# Editing a minibinder against NADH-quinone oxidoreductase subunit 5

The target was NADH-quinone oxidoreductase subunit 5 from *Ferrimicrobium acidiphilum*.

Target sequence: MSRILSDVIILERSDYLSTVEARHQAGYIYLADITCVDYLNDQTRAMTNDLKLERFELVVNLRSFAPPAILRLRVQIPEQNPVAPSIFALYPGAEAMEREVYDLFGIRFENHPDLTRILLPEDWEGHPLRKDYGVGRVPVQFKEVKRNR

Starting binder: GYKYSVAIFQKDGRTLFNAVITPEGETPENYDVQVMKLIPTDDPEIVEETLEEIEDLLEEIIEEKN

All structures and binding effects described here were computed, and none was measured.

## The second strand and the helix

The first candidate changed the binder's threonine 22 to phenylalanine, and predicted binding rose. Neither side chain made steady contact from this second-strand position. Binder Phe9 gained packing against target Pro139, but the contacts offered no direct explanation. This candidate became the reference, the design on which further edits were made.

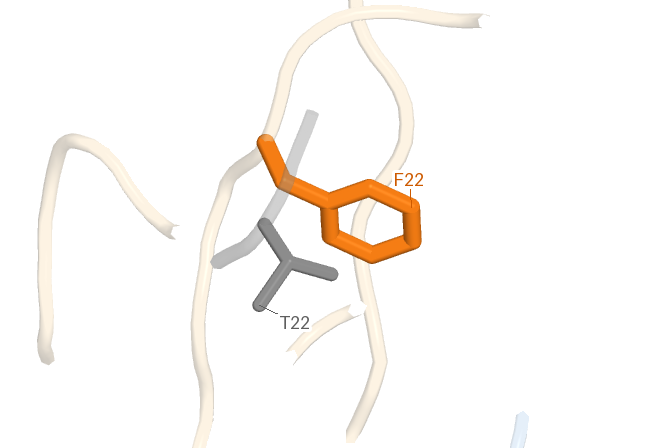
Threonine 22 to phenylalanine, with the old side chain gray and the new one orange; target residues, blue in close-ups, are too distant to be drawn. Here and below, any dashes link polar atoms that lie close in one sampled model; the text goes by what most predictions agree on, which may be fewer bonds.

With glutamate 53 to leucine, the model gave a better binder than the reference. The helix glutamate had sat near target Asp33, like charge against like. Leucine instead packed against target Met1, and relief of the repulsion probably helped. Although the Phe9 contact disappeared, this became the new reference.

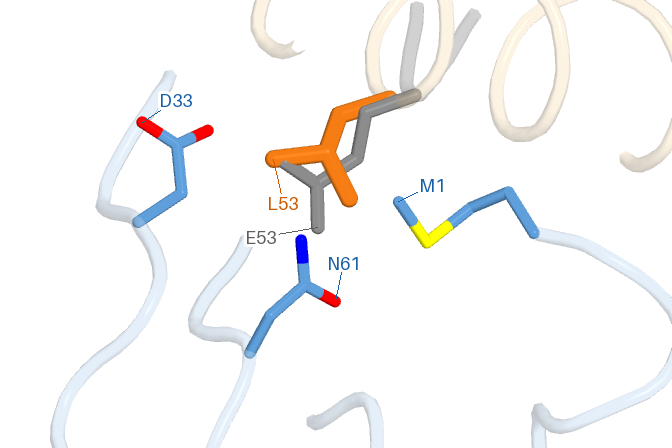
Glutamate 53 to leucine, with target Met1, Asp33 and Asn61.

## The third strand and the neighboring helix

Valine 35 to threonine was predicted to bind more weakly and was dropped. This third-strand valine had packed against target Val37. Threonine kept that contact and added hydrogen bonds to target Thr35 and the Cys36 backbone. A hydroxyl must shed water to enter an interface, and the new bonds may not have repaid that cost.

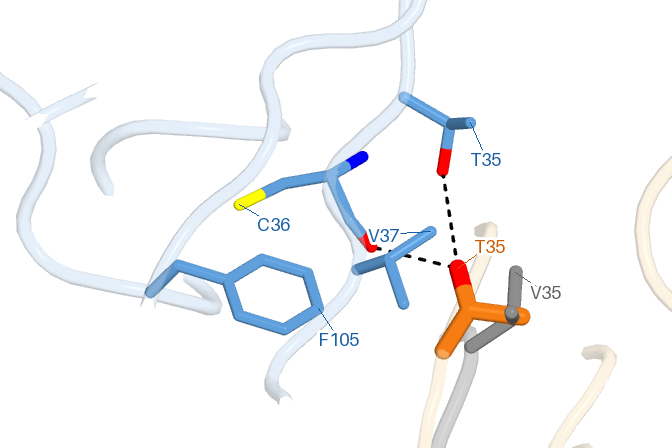
Valine 35 to threonine, with target Thr35, Cys36, Val37 and Phe105.

A candidate combining methionine 36 to tyrosine, glutamate 52 to leucine and leucine 57 to methionine bound far more loosely in the model. Flexible Met36 had fitted against target Leu104, Phe105, Pro128 and Leu129. The rigid tyrosine kept only Phe105 and Pro128 and lost a backbone hydrogen bond to target Thr35. In the helix, residue 57 traded target Arg72 for Thr35, while residue 52 made no steady contact. The binder shifted, and its Lys37 lost a salt bridge to target Glu100. No single edit could be blamed, and none was kept.

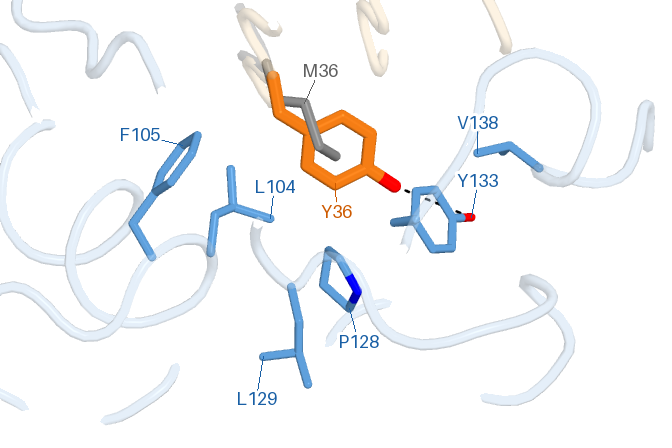
Methionine 36 to tyrosine, with target Leu104, Phe105, Pro128 and Leu129.

Predicted affinity after leucine 51 to tyrosine stood about level with the reference, which stayed. Neither residue engaged the target steadily from this helix position. A new salt bridge between binder Asp56 and target Arg3 brought no evident benefit.

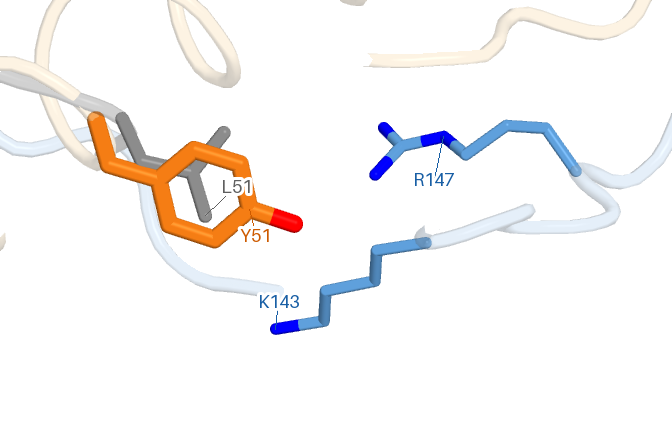
Leucine 51 to tyrosine, with target Lys143 and Arg147.

When lysine 37 to phenylalanine, glutamate 52 to methionine and glutamate 64 to phenylalanine were tried together, modelled binding fell sharply. Lys37 had bridged target Asp33 and Glu100 and hydrogen-bonded to the target's Ile34 backbone, whereas phenylalanine merely packed against Asp33 and Thr35. Phe64 gave up a salt bridge to target Arg74 for packing on Thr48 and Leu53, and residue 52 again had no steady partner. Depriving charged target residues of their partners was a plausible cause. The edits were discarded.

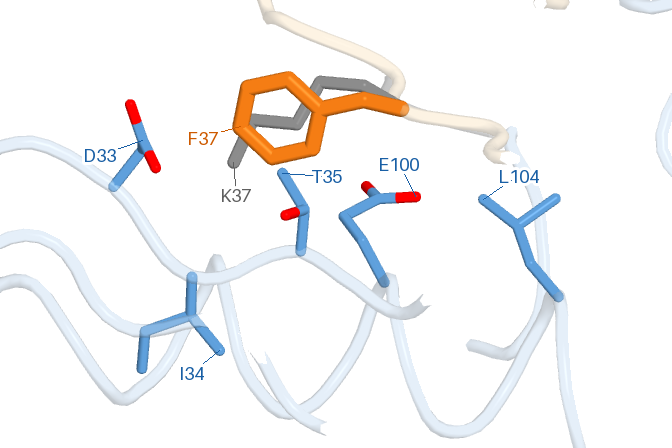
Lysine 37 to phenylalanine, with target Asp33, Ile34, Thr35 and Glu100.

## The two ends of the binder

The lysine 65 to asparagine candidate was predicted to be about as good as the reference and did not replace it. Near the helix end, lysine had formed a salt bridge with target Asp42 and a hydrogen bond with Thr44. Asparagine made neither, and the binder shifted, losing backbone bonds to target Asn41 and Asp42. This edge of the interface seemed dispensable.

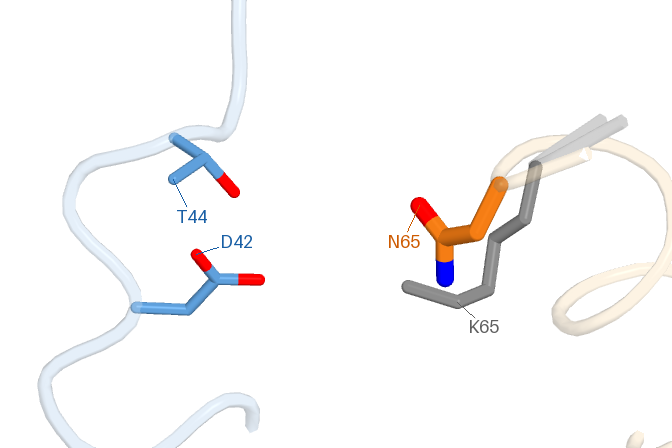
Lysine 65 to asparagine, with target Asp42 and Thr44.

Tyrosine 4 to leucine, glutamate 48 to leucine and lysine 65 to glycine together weakened computed binding and were set aside. Positions 4 and 48 had no steady contacts before or after. Glycine lost the links to target Asp42 and Thr44, but asparagine had lost them harmlessly. Glycine's tendency to loosen helices, or either other edit, might have been responsible.

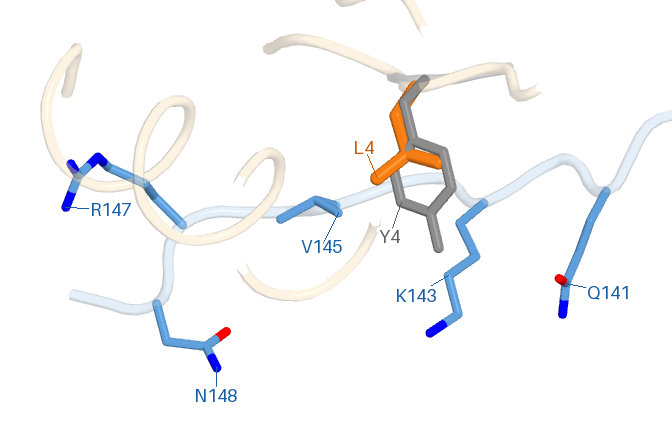
Tyrosine 4 to leucine, with target Lys143, Val145 and Arg147.

With tyrosine 4 to glutamine alone, the binder was predicted to hold the target far more loosely, though the model could not place it reliably. Tyr4, in the first strand, had lacked a steady target partner, so contacts did not explain the result. The ring may have supported the binder's own fold. Tyrosine stayed.

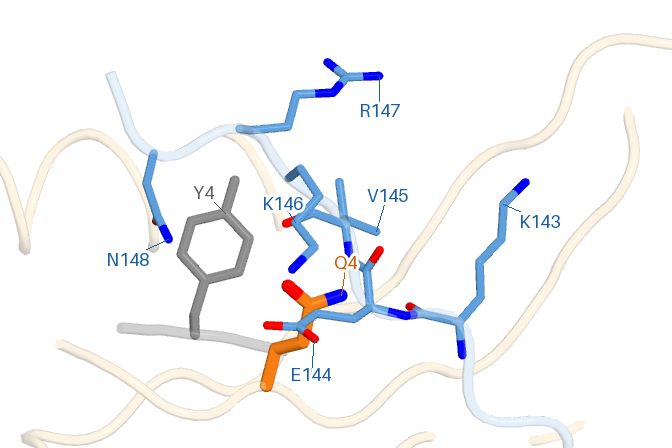
Tyrosine 4 to glutamine, laid onto the reference's pose, with target Lys143 through Asn148.

## Similar side chains in the helix and third strand

Expected affinity after glutamate 64 to aspartate matched that of the reference, which was retained. The shorter acid still formed the salt bridge with target Arg74, suggesting that either length could serve.

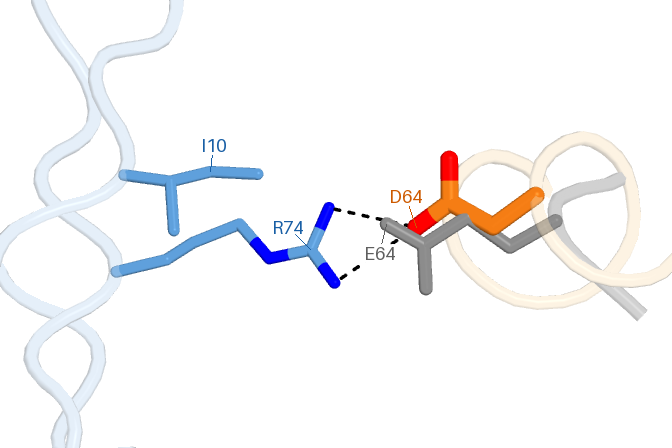
Glutamate 64 to aspartate, with target Ile10 and Arg74.

Valine 35 to isoleucine left modelled binding steady and was not adopted. Isoleucine packed against target Val37 as valine had, while the binder shifted and traded contacts elsewhere. Together with the threonine result, this suggested a preference for a nonpolar side chain, with room for an extra carbon.

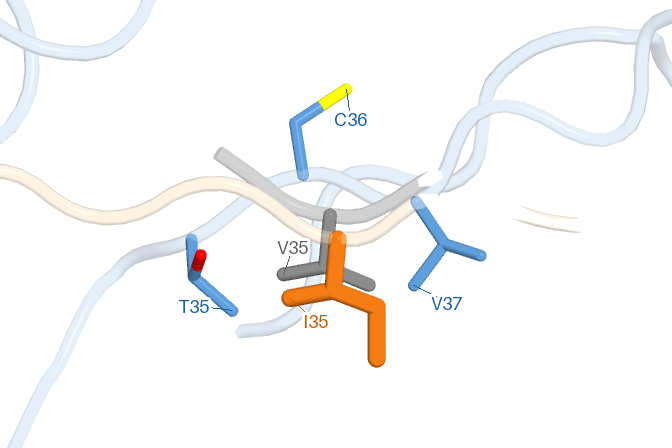
Valine 35 to isoleucine, with target Thr35, Cys36 and Val37.

Glutamate 55 to aspartate gave a binder predicted to equal the reference, so glutamate remained. Previously without a steady partner, this helix position now formed a salt bridge with target Arg147, and in the shifted complex binder Glu59 paired with target Arg149. Such pairs on a terminal loop may gain little in competition with water.

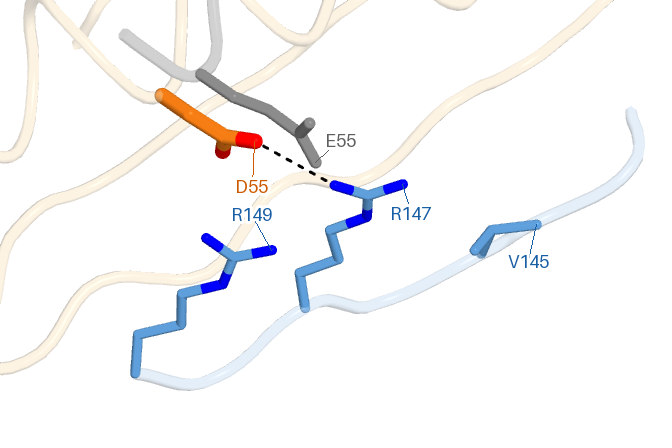
Glutamate 55 to aspartate, with target Val145, Arg147 and Arg149.

## Across the sheet and the helix face

A candidate with isoleucine 8 to tyrosine, aspartate 32 to methionine and glutamate 60 to aspartate was computed to bind more weakly and was dropped. Tyr8 gained packing on target Val145. Met32 removed a like-charge pairing with target Asp42 and kept its backbone bonds. However, the shorter Asp60 held target Arg72 while losing Arg74 and Val8, and binder Met36 lost its backbone bond to target Thr35. These losses may have outweighed the gains.

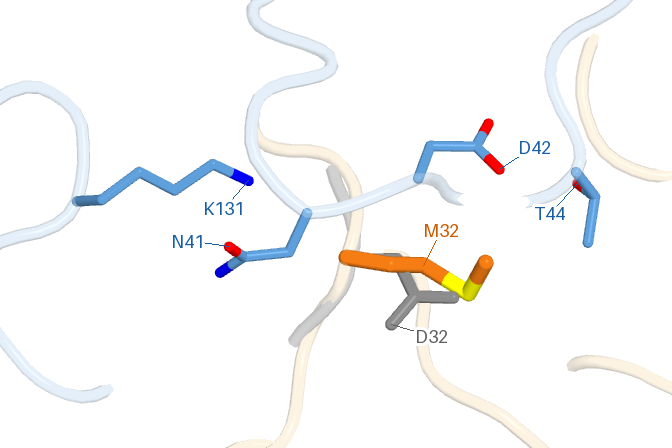
Aspartate 32 to methionine, with target Asn41, Asp42, Thr44 and Lys131.

Alanine 7 to histidine, leucine 16 to aspartate and leucine 38 to isoleucine together tightened predicted binding, and all were carried into a new reference. Ala7 had only grazed target Val140, whereas histidine packed against Phe142. Residue 16 remained against target Trp124. Ile38 kept Trp124 and its backbone bond to target Glu100, and traded packing on Leu120 for Glu100 and Leu104. The binder shifted, bringing its helix against target Ile4 and Leu5, while binder Lys11 lost its contacts. Improved packing was a reasonable explanation, but no edit was tested alone.

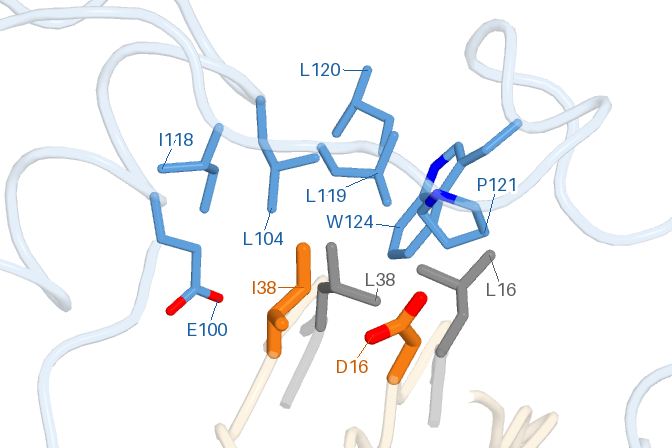
Leucine 38 to isoleucine and leucine 16 to aspartate, with target Glu100, Leu104, Leu120 and Trp124.

Modelled affinity after aspartate 16 to asparagine, lysine 37 to arginine and glutamate 64 to arginine stood below that of the reference, which stayed. Asn16 still touched target Trp124. Arg37 bridged target Asp33 and Glu100 but lost the hydrogen bond to the Ile34 backbone. Arg64 turned an attraction to target Arg74 into a repulsion, a likely contributor. The helix also lost its contacts with target Ile4 and Leu5.

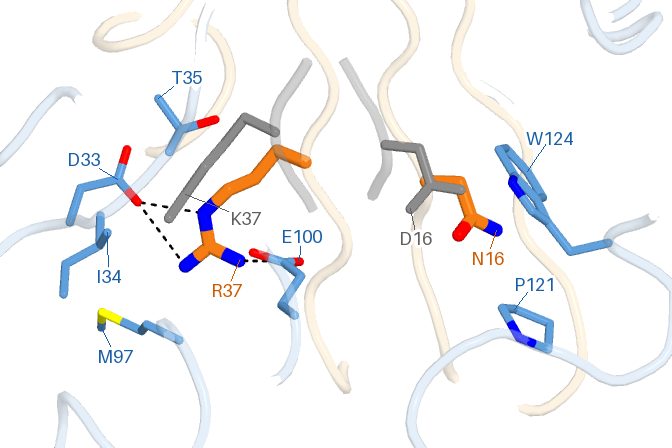
Lysine 37 to arginine and aspartate 16 to asparagine, with target Asp33, Ile34, Glu100 and Trp124.

With histidine 7 to glutamate, glutamine 10 to glutamate and glutamine 34 to serine, predicted binding held steady, and the reference was unchanged. Residue 7 left target Phe142 and only brushed Arg137, which suggested that histidine's packing was not essential. Residue 10 lost a faint contact with target Val140. Ser34 preserved the pairing with target Asp38, a backbone interaction that needs no particular side chain.

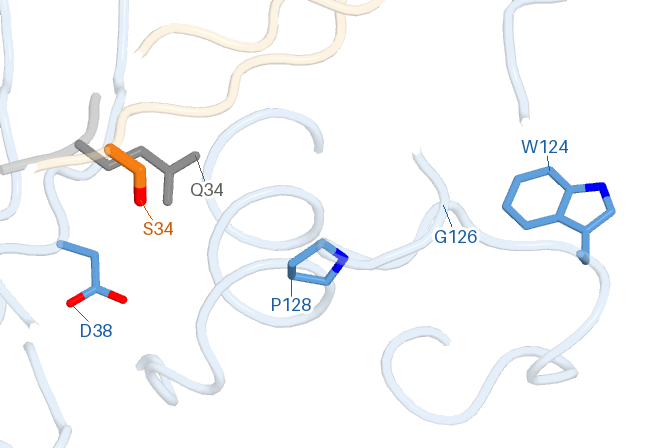
Glutamine 34 to serine, with target Asp38, Trp124 and Pro128.

Histidine 7 to arginine, glutamate 60 to glutamine and isoleucine 61 to tyrosine made a far worse predicted binder, which was discarded. Arg7 still packed against target Phe142. Neutral Gln60 kept target Val8 but exchanged salt bridges with Arg72 and Arg74 for a hydrogen bond to Arg72. Tyr61 retained target Val37 and Tyr39, adding packing on Arg74 and hydrogen bonds to Tyr39 and Glu57. The lost charge or the bulkier ring could have outweighed those additions.

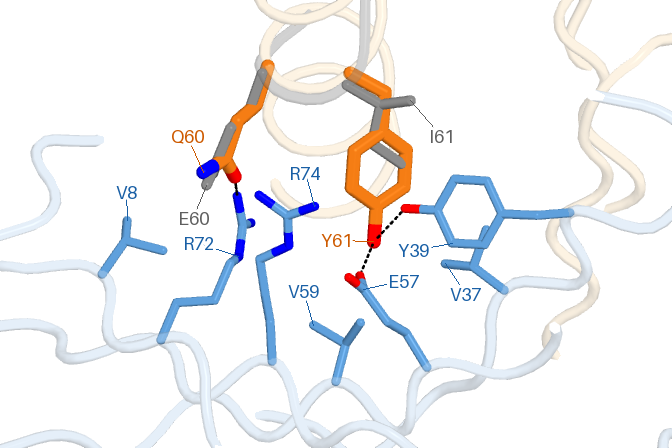
Isoleucine 61 to tyrosine and glutamate 60 to glutamine, with target Val37, Tyr39, Glu57, Arg72 and Arg74.

Lysine 3 to glutamate, leucine 51 to histidine and glutamate 60 to aspartate lowered computed binding and were not kept. Residue 3 lost its packing on target Lys146, and residue 51 lost a glancing contact with target Lys143. Asp60 again reached target Arg72 but missed Arg74 and Val8. The recurrence hinted that glutamate's length mattered, although this edit was never isolated.

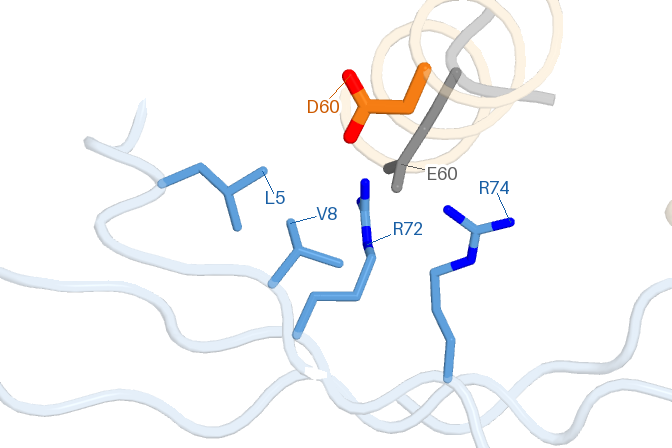
Glutamate 60 to aspartate, with target Leu5, Val8, Arg72 and Arg74.

## What this target wants from a binder

The best design carried Phe22, Leu53, His7, Asp16 and Ile38. It was predicted to bind far better than the starting binder, with a confidently modelled interface.

Final binder: GYKYSVHIFQKDGRTDFNAVIFPEGETPENYDVQVMKIIPTDDPEIVEETLELIEDLLEEIIEEKN

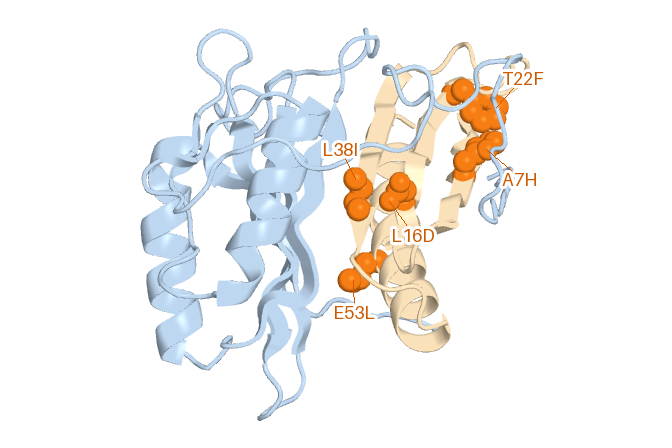
The final complex, with the target pale blue, the binder pale orange and side chains that differ from the start as orange spheres.

The predictions favored a third strand paired with the target's backbone and carrying nonpolar side chains: valine or isoleucine at 35 against target Val37, methionine at 36 against target Leu104 and Phe105, and isoleucine at 38 against target Leu104 and Trp124. Between them, binder Lys37 supplied a positive partner for target Glu100.

On the helix, they favored leucine at 53, Leu57 and Ile61 over target Val37, a full-length glutamate at 60 for target Arg72 and Arg74, and either acid at 64. Tyr4 and Phe22 were also preferred, for reasons the contacts left unclear, while positions 34, 51, 55 and 65 each tolerated a substitution.

The predictions argued against an acid at 53, threonine at 35 and glutamine at 4. Less certainly, because the edits came in groups, they disfavored aromatic rings at 36, 37 and 61, a shortened or neutral residue at 60, and a positive charge facing target Arg74.